# Fitting a minibinder to the strand edge and aromatic surface of AF_1993

An exposed β-strand edge offers backbone hydrogen bonds, but water already satisfies those groups, so a binder must also complement the side chains around them. On AF_1993, an uncharacterized protein from Archaeoglobus fulgidus, those surroundings mix tyrosine rings and leucines with polar and charged groups. The problem was to cover the nonpolar surface without leaving polar groups buried and unpaired.

Target sequence: NYYYEANYDKELVAYDEGVFNDRVHFTSELLGPGTYRIIAGGTGIVEDIEIIDRSGNVVAKHEDTTNLLYGSSNSFVVRVNYAPPNPGEEYEATIEIYRYVEK

Starting sequence of the 93-residue minibinder: SKVRIVIKITADSQEEAMRLQEEILRFALELARKLGITVSYHNKISDGRFEIEIFVEAEDPEVAEEFAKRLEQLAREIADQMGVKVEITIEVE

This is the structural model for those sequences.
């Protein structure tokens, strides 16, 4: 996304990685209002990226992207769900979350 | 309990769509926080066009609808000022 890269700095606010052989998820800390880039990667399947409000309700689910631009005027939690590419197969899962901040 | 309204804004230029989004959201996010309205957003590319989806959530459906109509008006005013052709629809979820 050229516009955000040209006009904002990115601040890494969450990062994790691991090797798994079953379904797993990553759940972020509560993130404050703002605009974020959520990048889910690795060698497994990223099934979806969910946005969870402060009360624990899933308010958005994104099934067709691993590089999501998302923003909110309220606090939220990001949950990413991963699956092995084949039953029982080891895979790597990664998550990077950046917050866009004014230069 | 909460009412959710989706505003979809579609434009043909990625740069213009993103700039329009930023202009709309500077006003909307600040006001929404003050009024207890949740505004969230994401982008997608569909059929070679750039779509901005803005979600307005409030406990009171009249508040959500009024705010969403205000955002639509703002989006049209800014798009006109920028000379950007847009399609805007509003859907209740």
């Amino acid at each position: 996304n050229y516009y955000y890269e040209a006009n904002y700095d990115k601040e890494l606010v969450a990062y994790d990685e691991g090797v798994f052989n079953d379904r797993v998820h990553f759940t972020s800390e509560l993130l404050g209002p703002g605009t974020y880039r959520i990048i889910a990667g690795g060698t497994g399947i990223v099934e979806d990226i969910e946005i969870i409000d402060r009360s624990g309700n899933v308010v958005a689910k994104h099934e067709d992207t691993t590089n999501l631009l998302y923003g909110s005027s309220n606090s939220f939690v990001v949950r990413v769900n991963y699956a092995p590419p084949n039953p029982g197969e080891e895979y790597e899962a990664t998550i990077e979350i950046y917050r866009y901040v004014e230069k | 309990s909460k009412v959710r309204i989706v505003i979809k804004i579609t434009a043909d230029s990625q740069e213009e769509a993103m700039r329009l989004q930023e202009e709309i959201l500077r006003f909307a996010l600040e006001l929404a926080r003050k009024l207890g309205i949740t505004v969230s957003y994401h982008n997608k590319i569909s059929d070679g066009r750039f779509e901005i989806e803005i979600f307005v959530e409030a406990e009171d459906p009249e508040v959500a609808e009024e705010f969403a109509k205000r955002l639509e008006q703002l989006a049209r005013e800014i798009a006109d000022q920028m000379g950007v052709k847009v399609e805007i629809t509003i859907e209740v979820e």

All structures and outcomes described here are computational predictions, untested by experiment.

In the starting complex, the binder's second strand paired with the target, Val39 and Tyr41 making backbone hydrogen bonds to target Ser73 and Gly71. The binder's first helix placed Met18 against target Tyr3, Glu22 against target Tyr3 and Tyr8, and Leu29 against target Ser73. Each variant was built on and compared with the best design so far, called the template.

## The first helix and the target's tyrosines

The interaction made by the Q14N and S46M variant was predicted to lose strength against the template. Neither Gln14 nor Ser46 of the binder had touched the target consistently, and the variant could not be placed on the target reliably, so contacts offered no explanation. The starting design remained the template.

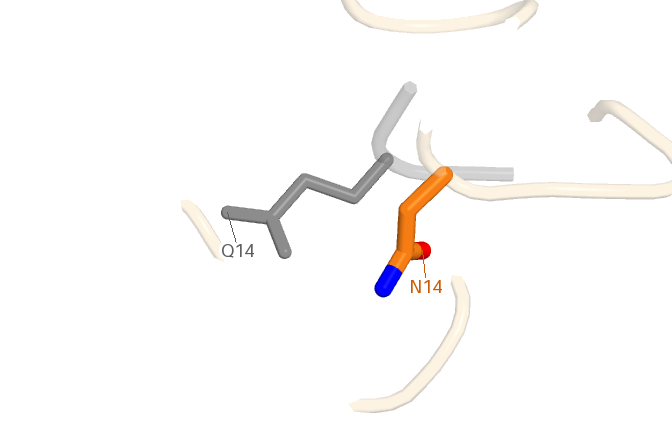
Q14N, with the old binder laid onto the new pose, the old side chain gray and the new one orange; target residues, otherwise blue, are too distant to be drawn. In every panel, a dashed line is a polar contact in that particular model; only those that persist from model to model count as bonds in the text.

The E22F and S46D variant was expected to bind far more tightly than the template. Binder Glu22 had hydrogen-bonded to target Tyr3 and Tyr8, whereas Phe22 lay against target Tyr8 and Tyr100. The binder shifted, and its Val39 gained a backbone hydrogen bond to target Ser72. Position 46 made no lasting contact in either form. A ring among tyrosines plausibly buried more nonpolar surface without the cost of desolvating a carboxylate, although the effects of the two substitutions could not be separated. Both were carried forward.

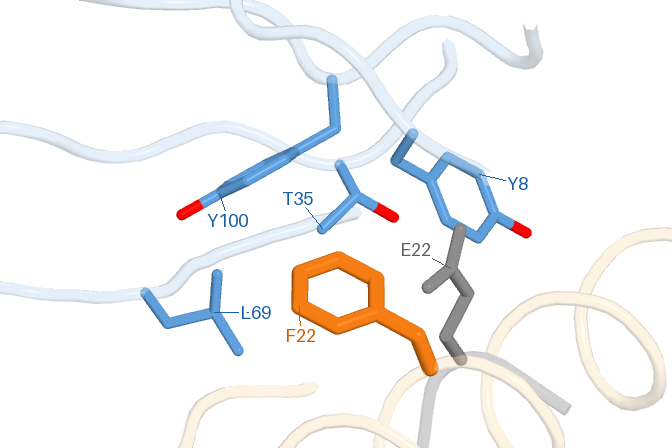
E22F, with the old binder laid onto the new pose, beside target Tyr8, Thr35, Leu69 and Tyr100.

For predicted binding, M18F with T38F was probably detrimental. Binder Met18 had only grazed target Arg37, while Phe18 reached target Tyr4, Glu5, Tyr8 and Tyr100. Binder Phe38 rested on target Asn74, which threonine had merely brushed. However, binder Val39 lost its bond to target Ser72, and binder Asn43 its packing against target Leu69. The added bulk may have compromised the strand's fit, and the pair was dropped.

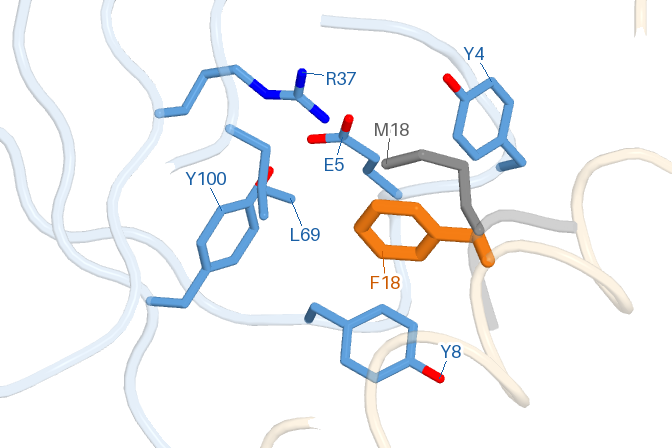
M18F among target Tyr4, Glu5, Tyr8, Arg37, Leu69 and Tyr100.

The M18K and H42T substitutions together were roughly neutral with respect to modelled affinity. Binder Lys18 hydrogen-bonded to target Asn1. Binder Thr42 preserved histidine's contact with target His62 and added a hydrogen bond to the backbone of target Leu69. Meanwhile, binder Phe22 and Leu29 parted from target Tyr100 and Gly34, respectively. Polar gains may have offset packing losses, and the template stayed unchanged.

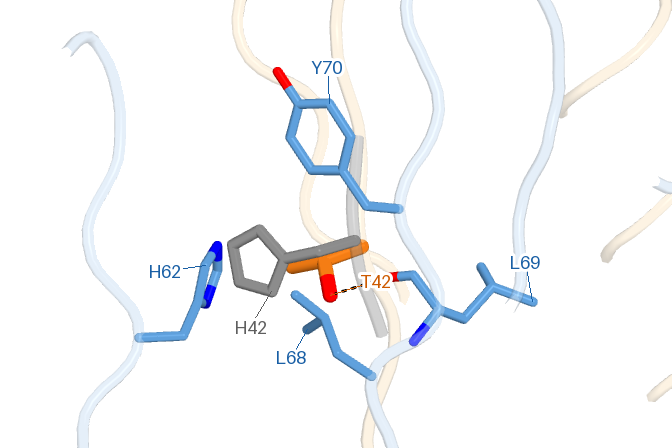
H42T beside target His62, Leu68, Leu69 and Tyr70.

By the model's reckoning, the E15R and M18R variant was a weaker binder than the template. Binder Arg15 touched target Tyr2, where glutamate had had no stable partner, and Arg18 reached target Asn1 and Tyr4. Yet binder Leu29 lost contact with target Gly34, as did binder Ser40 with target Tyr70. Engaging the target's N-terminus with flexible, charged side chains perhaps repaid too little of that loss. Neither arginine was kept.

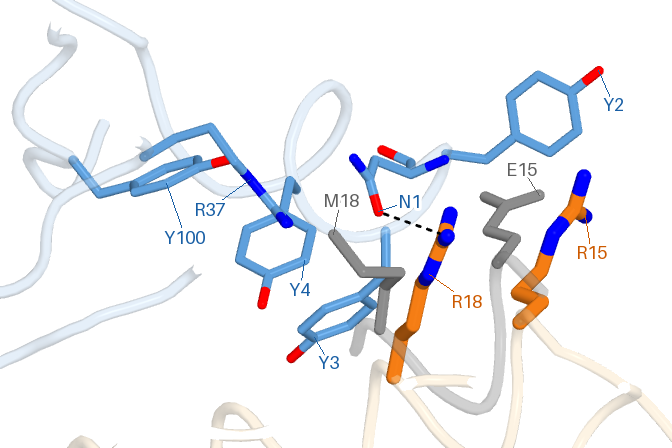
M18R and E15R with target Asn1, Tyr2, Tyr3, Tyr4, Arg37 and Tyr100.

## Around the target's Leu69

The computed interaction of the N43L variant lost a great deal of strength against the template. Like asparagine, leucine at binder position 43 paired with the backbone of target Leu69 and packed against that residue. Elsewhere, binder Tyr41 stopped packing against target Thr35, while binder Met18 and Gln21 gained hydrogen bonds to target Tyr4. These changes did not readily explain so large a decline. Asn43 was retained.

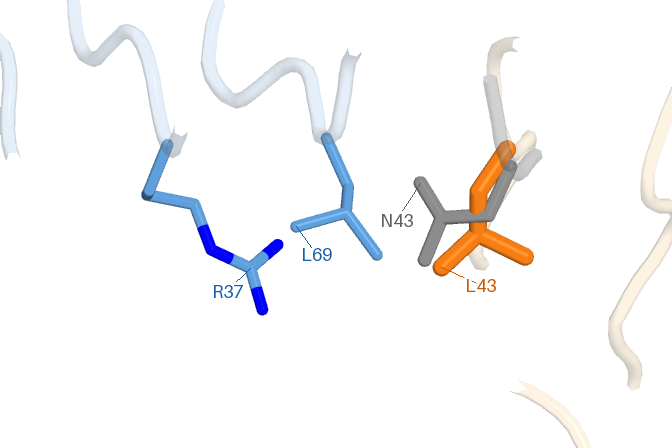
N43L next to target Arg37 and Leu69.

The Q21M variant was expected to bind slightly more tightly than the template. Both side chains lay against target Leu69, and with methionine present, binder Tyr41 did so too. A flexible, nonpolar thioether is plausibly a better neighbor for leucine than an amide that needs hydrogen-bond partners. Q21M joined the template.

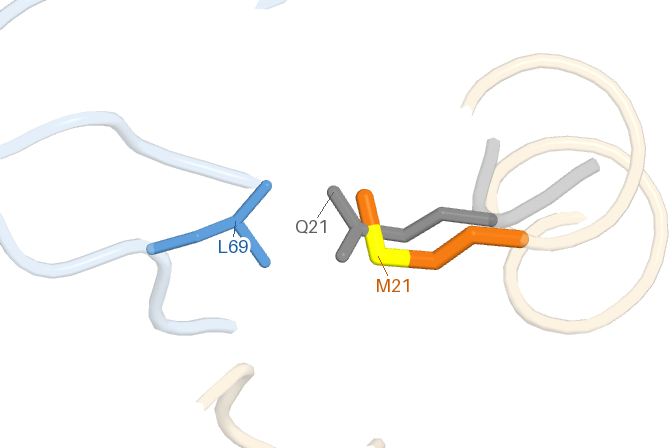
Q21M beside target Leu69.

## Along the helix face

For binding to the target, Q14Y was predicted to be about neutral. Binder Tyr14 reached target Tyr3, whereas glutamine had held no persistent contact. Against that gain, binder Met18 lost its packing with target Tyr4, binder Asn43 its packing with target Leu69, and binder Arg26 its salt bridge to target Glu102. The exchange apparently balanced out, and tyrosine was not adopted.

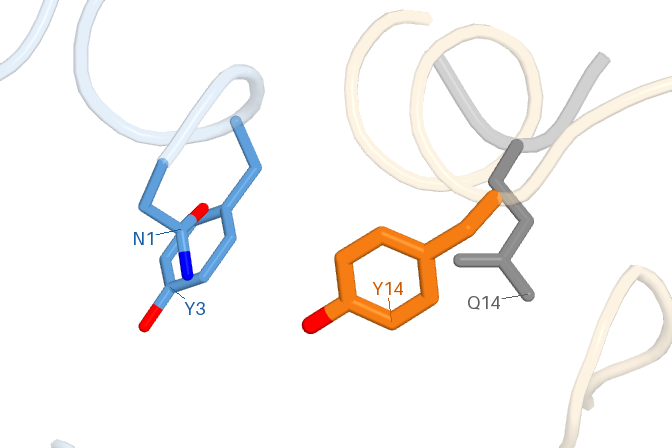
Q14Y near target Asn1 and Tyr3.

The Q14P substitution slightly reduced computed affinity. Proline, like glutamine, found no regular partner on the target, and the same packing by binder Met18 and Asn43 disappeared. Because the neutral tyrosine variant shared those losses, a likelier cause was proline itself, which lacks a backbone amide hydrogen and can strain a helix. It was set aside.

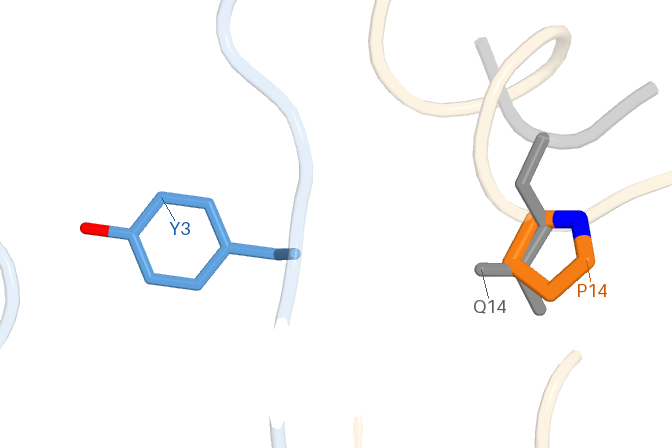
Q14P near target Tyr3.

As the model judged it, the Q14S variant was about as good a binder as the template. Serine also made no lasting contact. The same packing was lost again, while binder Met18 and Phe22 picked up target Glu5. Position 14 thus seemed to contribute little directly, and glutamine stayed.

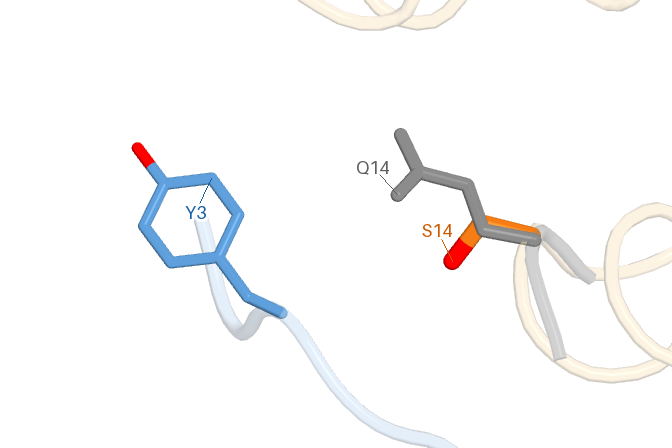
Q14S near target Tyr3.

The modelled interaction of the R26W variant gained a little strength over the template. Binder Arg26 had formed a salt bridge with target Glu102; Trp26 instead spread across target Thr35, Tyr100, Val101 and Glu102. Binder Met18 and Arg19 also gained contacts with target Tyr8. Exposed salt bridges are often worth little because water competes for both charges, so the broad indole may have been the better trade. R26W was carried forward.

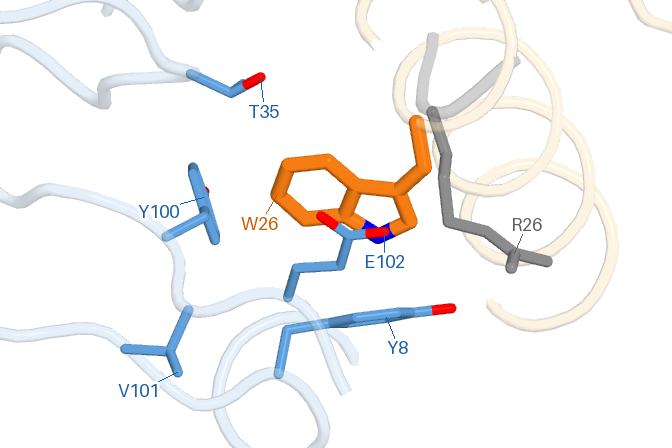
R26W with target Tyr8, Thr35, Tyr100, Val101 and Glu102.

## The paired strand and its flanks

The V39F variant was expected to bind far less tightly than the template. Binder Phe39 kept valine's backbone hydrogen bonds to target Ser72 and Ser73 and added packing against the latter. Binder Leu29, however, lost its own contact with that serine, and binder Met18 and Arg19 lost theirs with target Tyr8. The ring may have crowded the space between strand and helix, disturbing how the helix sat. It was not kept.

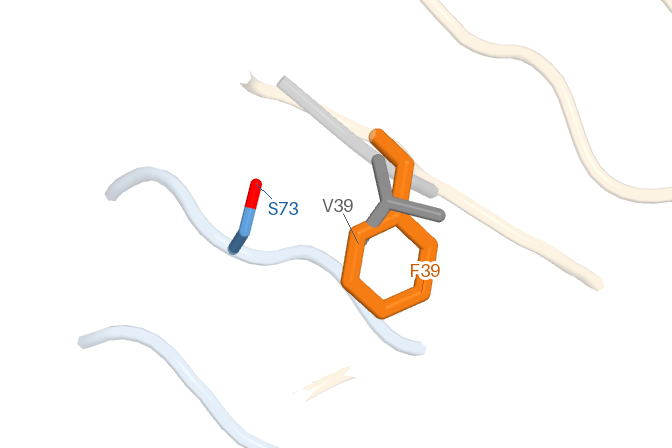
V39F beside target Ser73.

For predicted binding, V39I with H42R was beneficial. Binder Ile39 preserved valine's backbone bonds. Binder His42 had simply leaned on target His62, whereas Arg42 also hydrogen-bonded to it, lay against target Leu68 and formed a salt bridge with target Asp64. Arginine's long aliphatic stem and charged tip appeared well matched to this mixed patch, though isoleucine may have contributed too. Both entered the template.

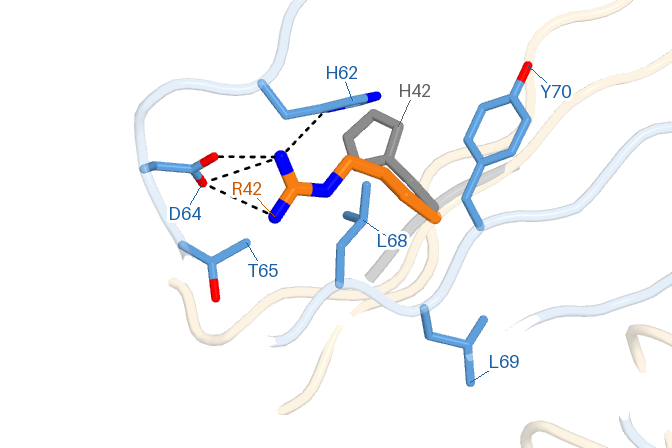
H42R among target His62, Asp64, Thr65, Leu68, Leu69 and Tyr70.

The M18H and I37E substitutions greatly reduced predicted affinity. Binder Met18 had touched target Tyr4 and Tyr8, but histidine held only Tyr4. In a binder loop, Glu37 made a backbone hydrogen bond to target Ser73, which isoleucine had scarcely reached. Farther along, binder Arg42 lost both target Asp64 and Leu68. Replacing two nonpolar residues with polar ones may have unsettled the interface, but neither could be blamed alone. Both were discarded.

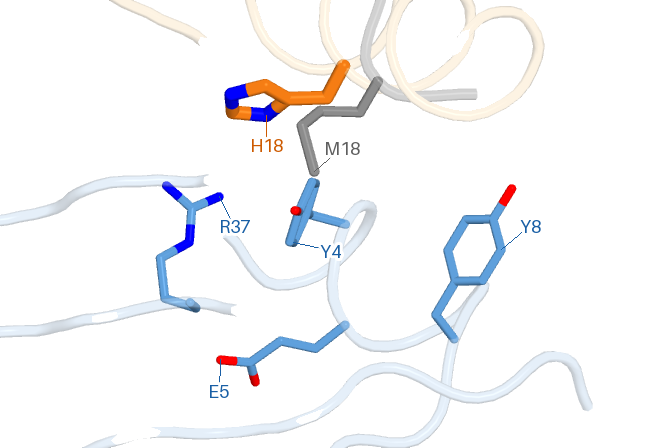
M18H with target Tyr4, Glu5, Tyr8 and Arg37.

## The interface as a whole

The best design carried Q21M, E22F, R26W, V39I, H42R and S46D. It was predicted to bind far better than the starting design, with a confidently modelled interface.

Final sequence: SKVRIVIKITADSQEEAMRLMFEILWFALELARKLGITISYRNKIDDGRFEIEIFVEAEDPEVAEEFAKRLEQLAREIADQMGVKVEITIEVE

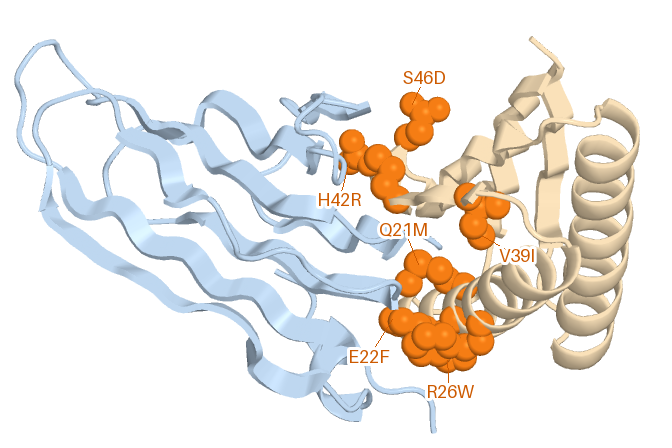
The final complex, with the target pale blue, the binder pale orange and side chains that differ from the start as orange spheres.

The predictions favored a binder strand whose positions 39, 41 and 43 paired with the backbone of target Ser73, Gly71 and Leu69. Along it, they preferred valine or isoleucine at 39, asparagine at 43 and, tested alongside Ile39, an arginine at 42 that reached target Asp64. Binder Ser40 and Tyr41 added contacts but were never varied.

On the binder's helix, the predictions favored a nonpolar face: methionine at 21 against target Leu69, and aromatic rings at 22 and 26 around target Tyr100, flanked by Met18 and Leu29. No variant replacing Met18 improved on its template, although each carried a second substitution. Position 14 tolerated tyrosine or serine.

The predictions argued most strongly against phenylalanine at 39, leucine at 43, and histidine at 18 combined with glutamate at 37, and mildly against proline at 14. They also gave little reward for reaching toward the target's first few residues when established packing was lost along the way.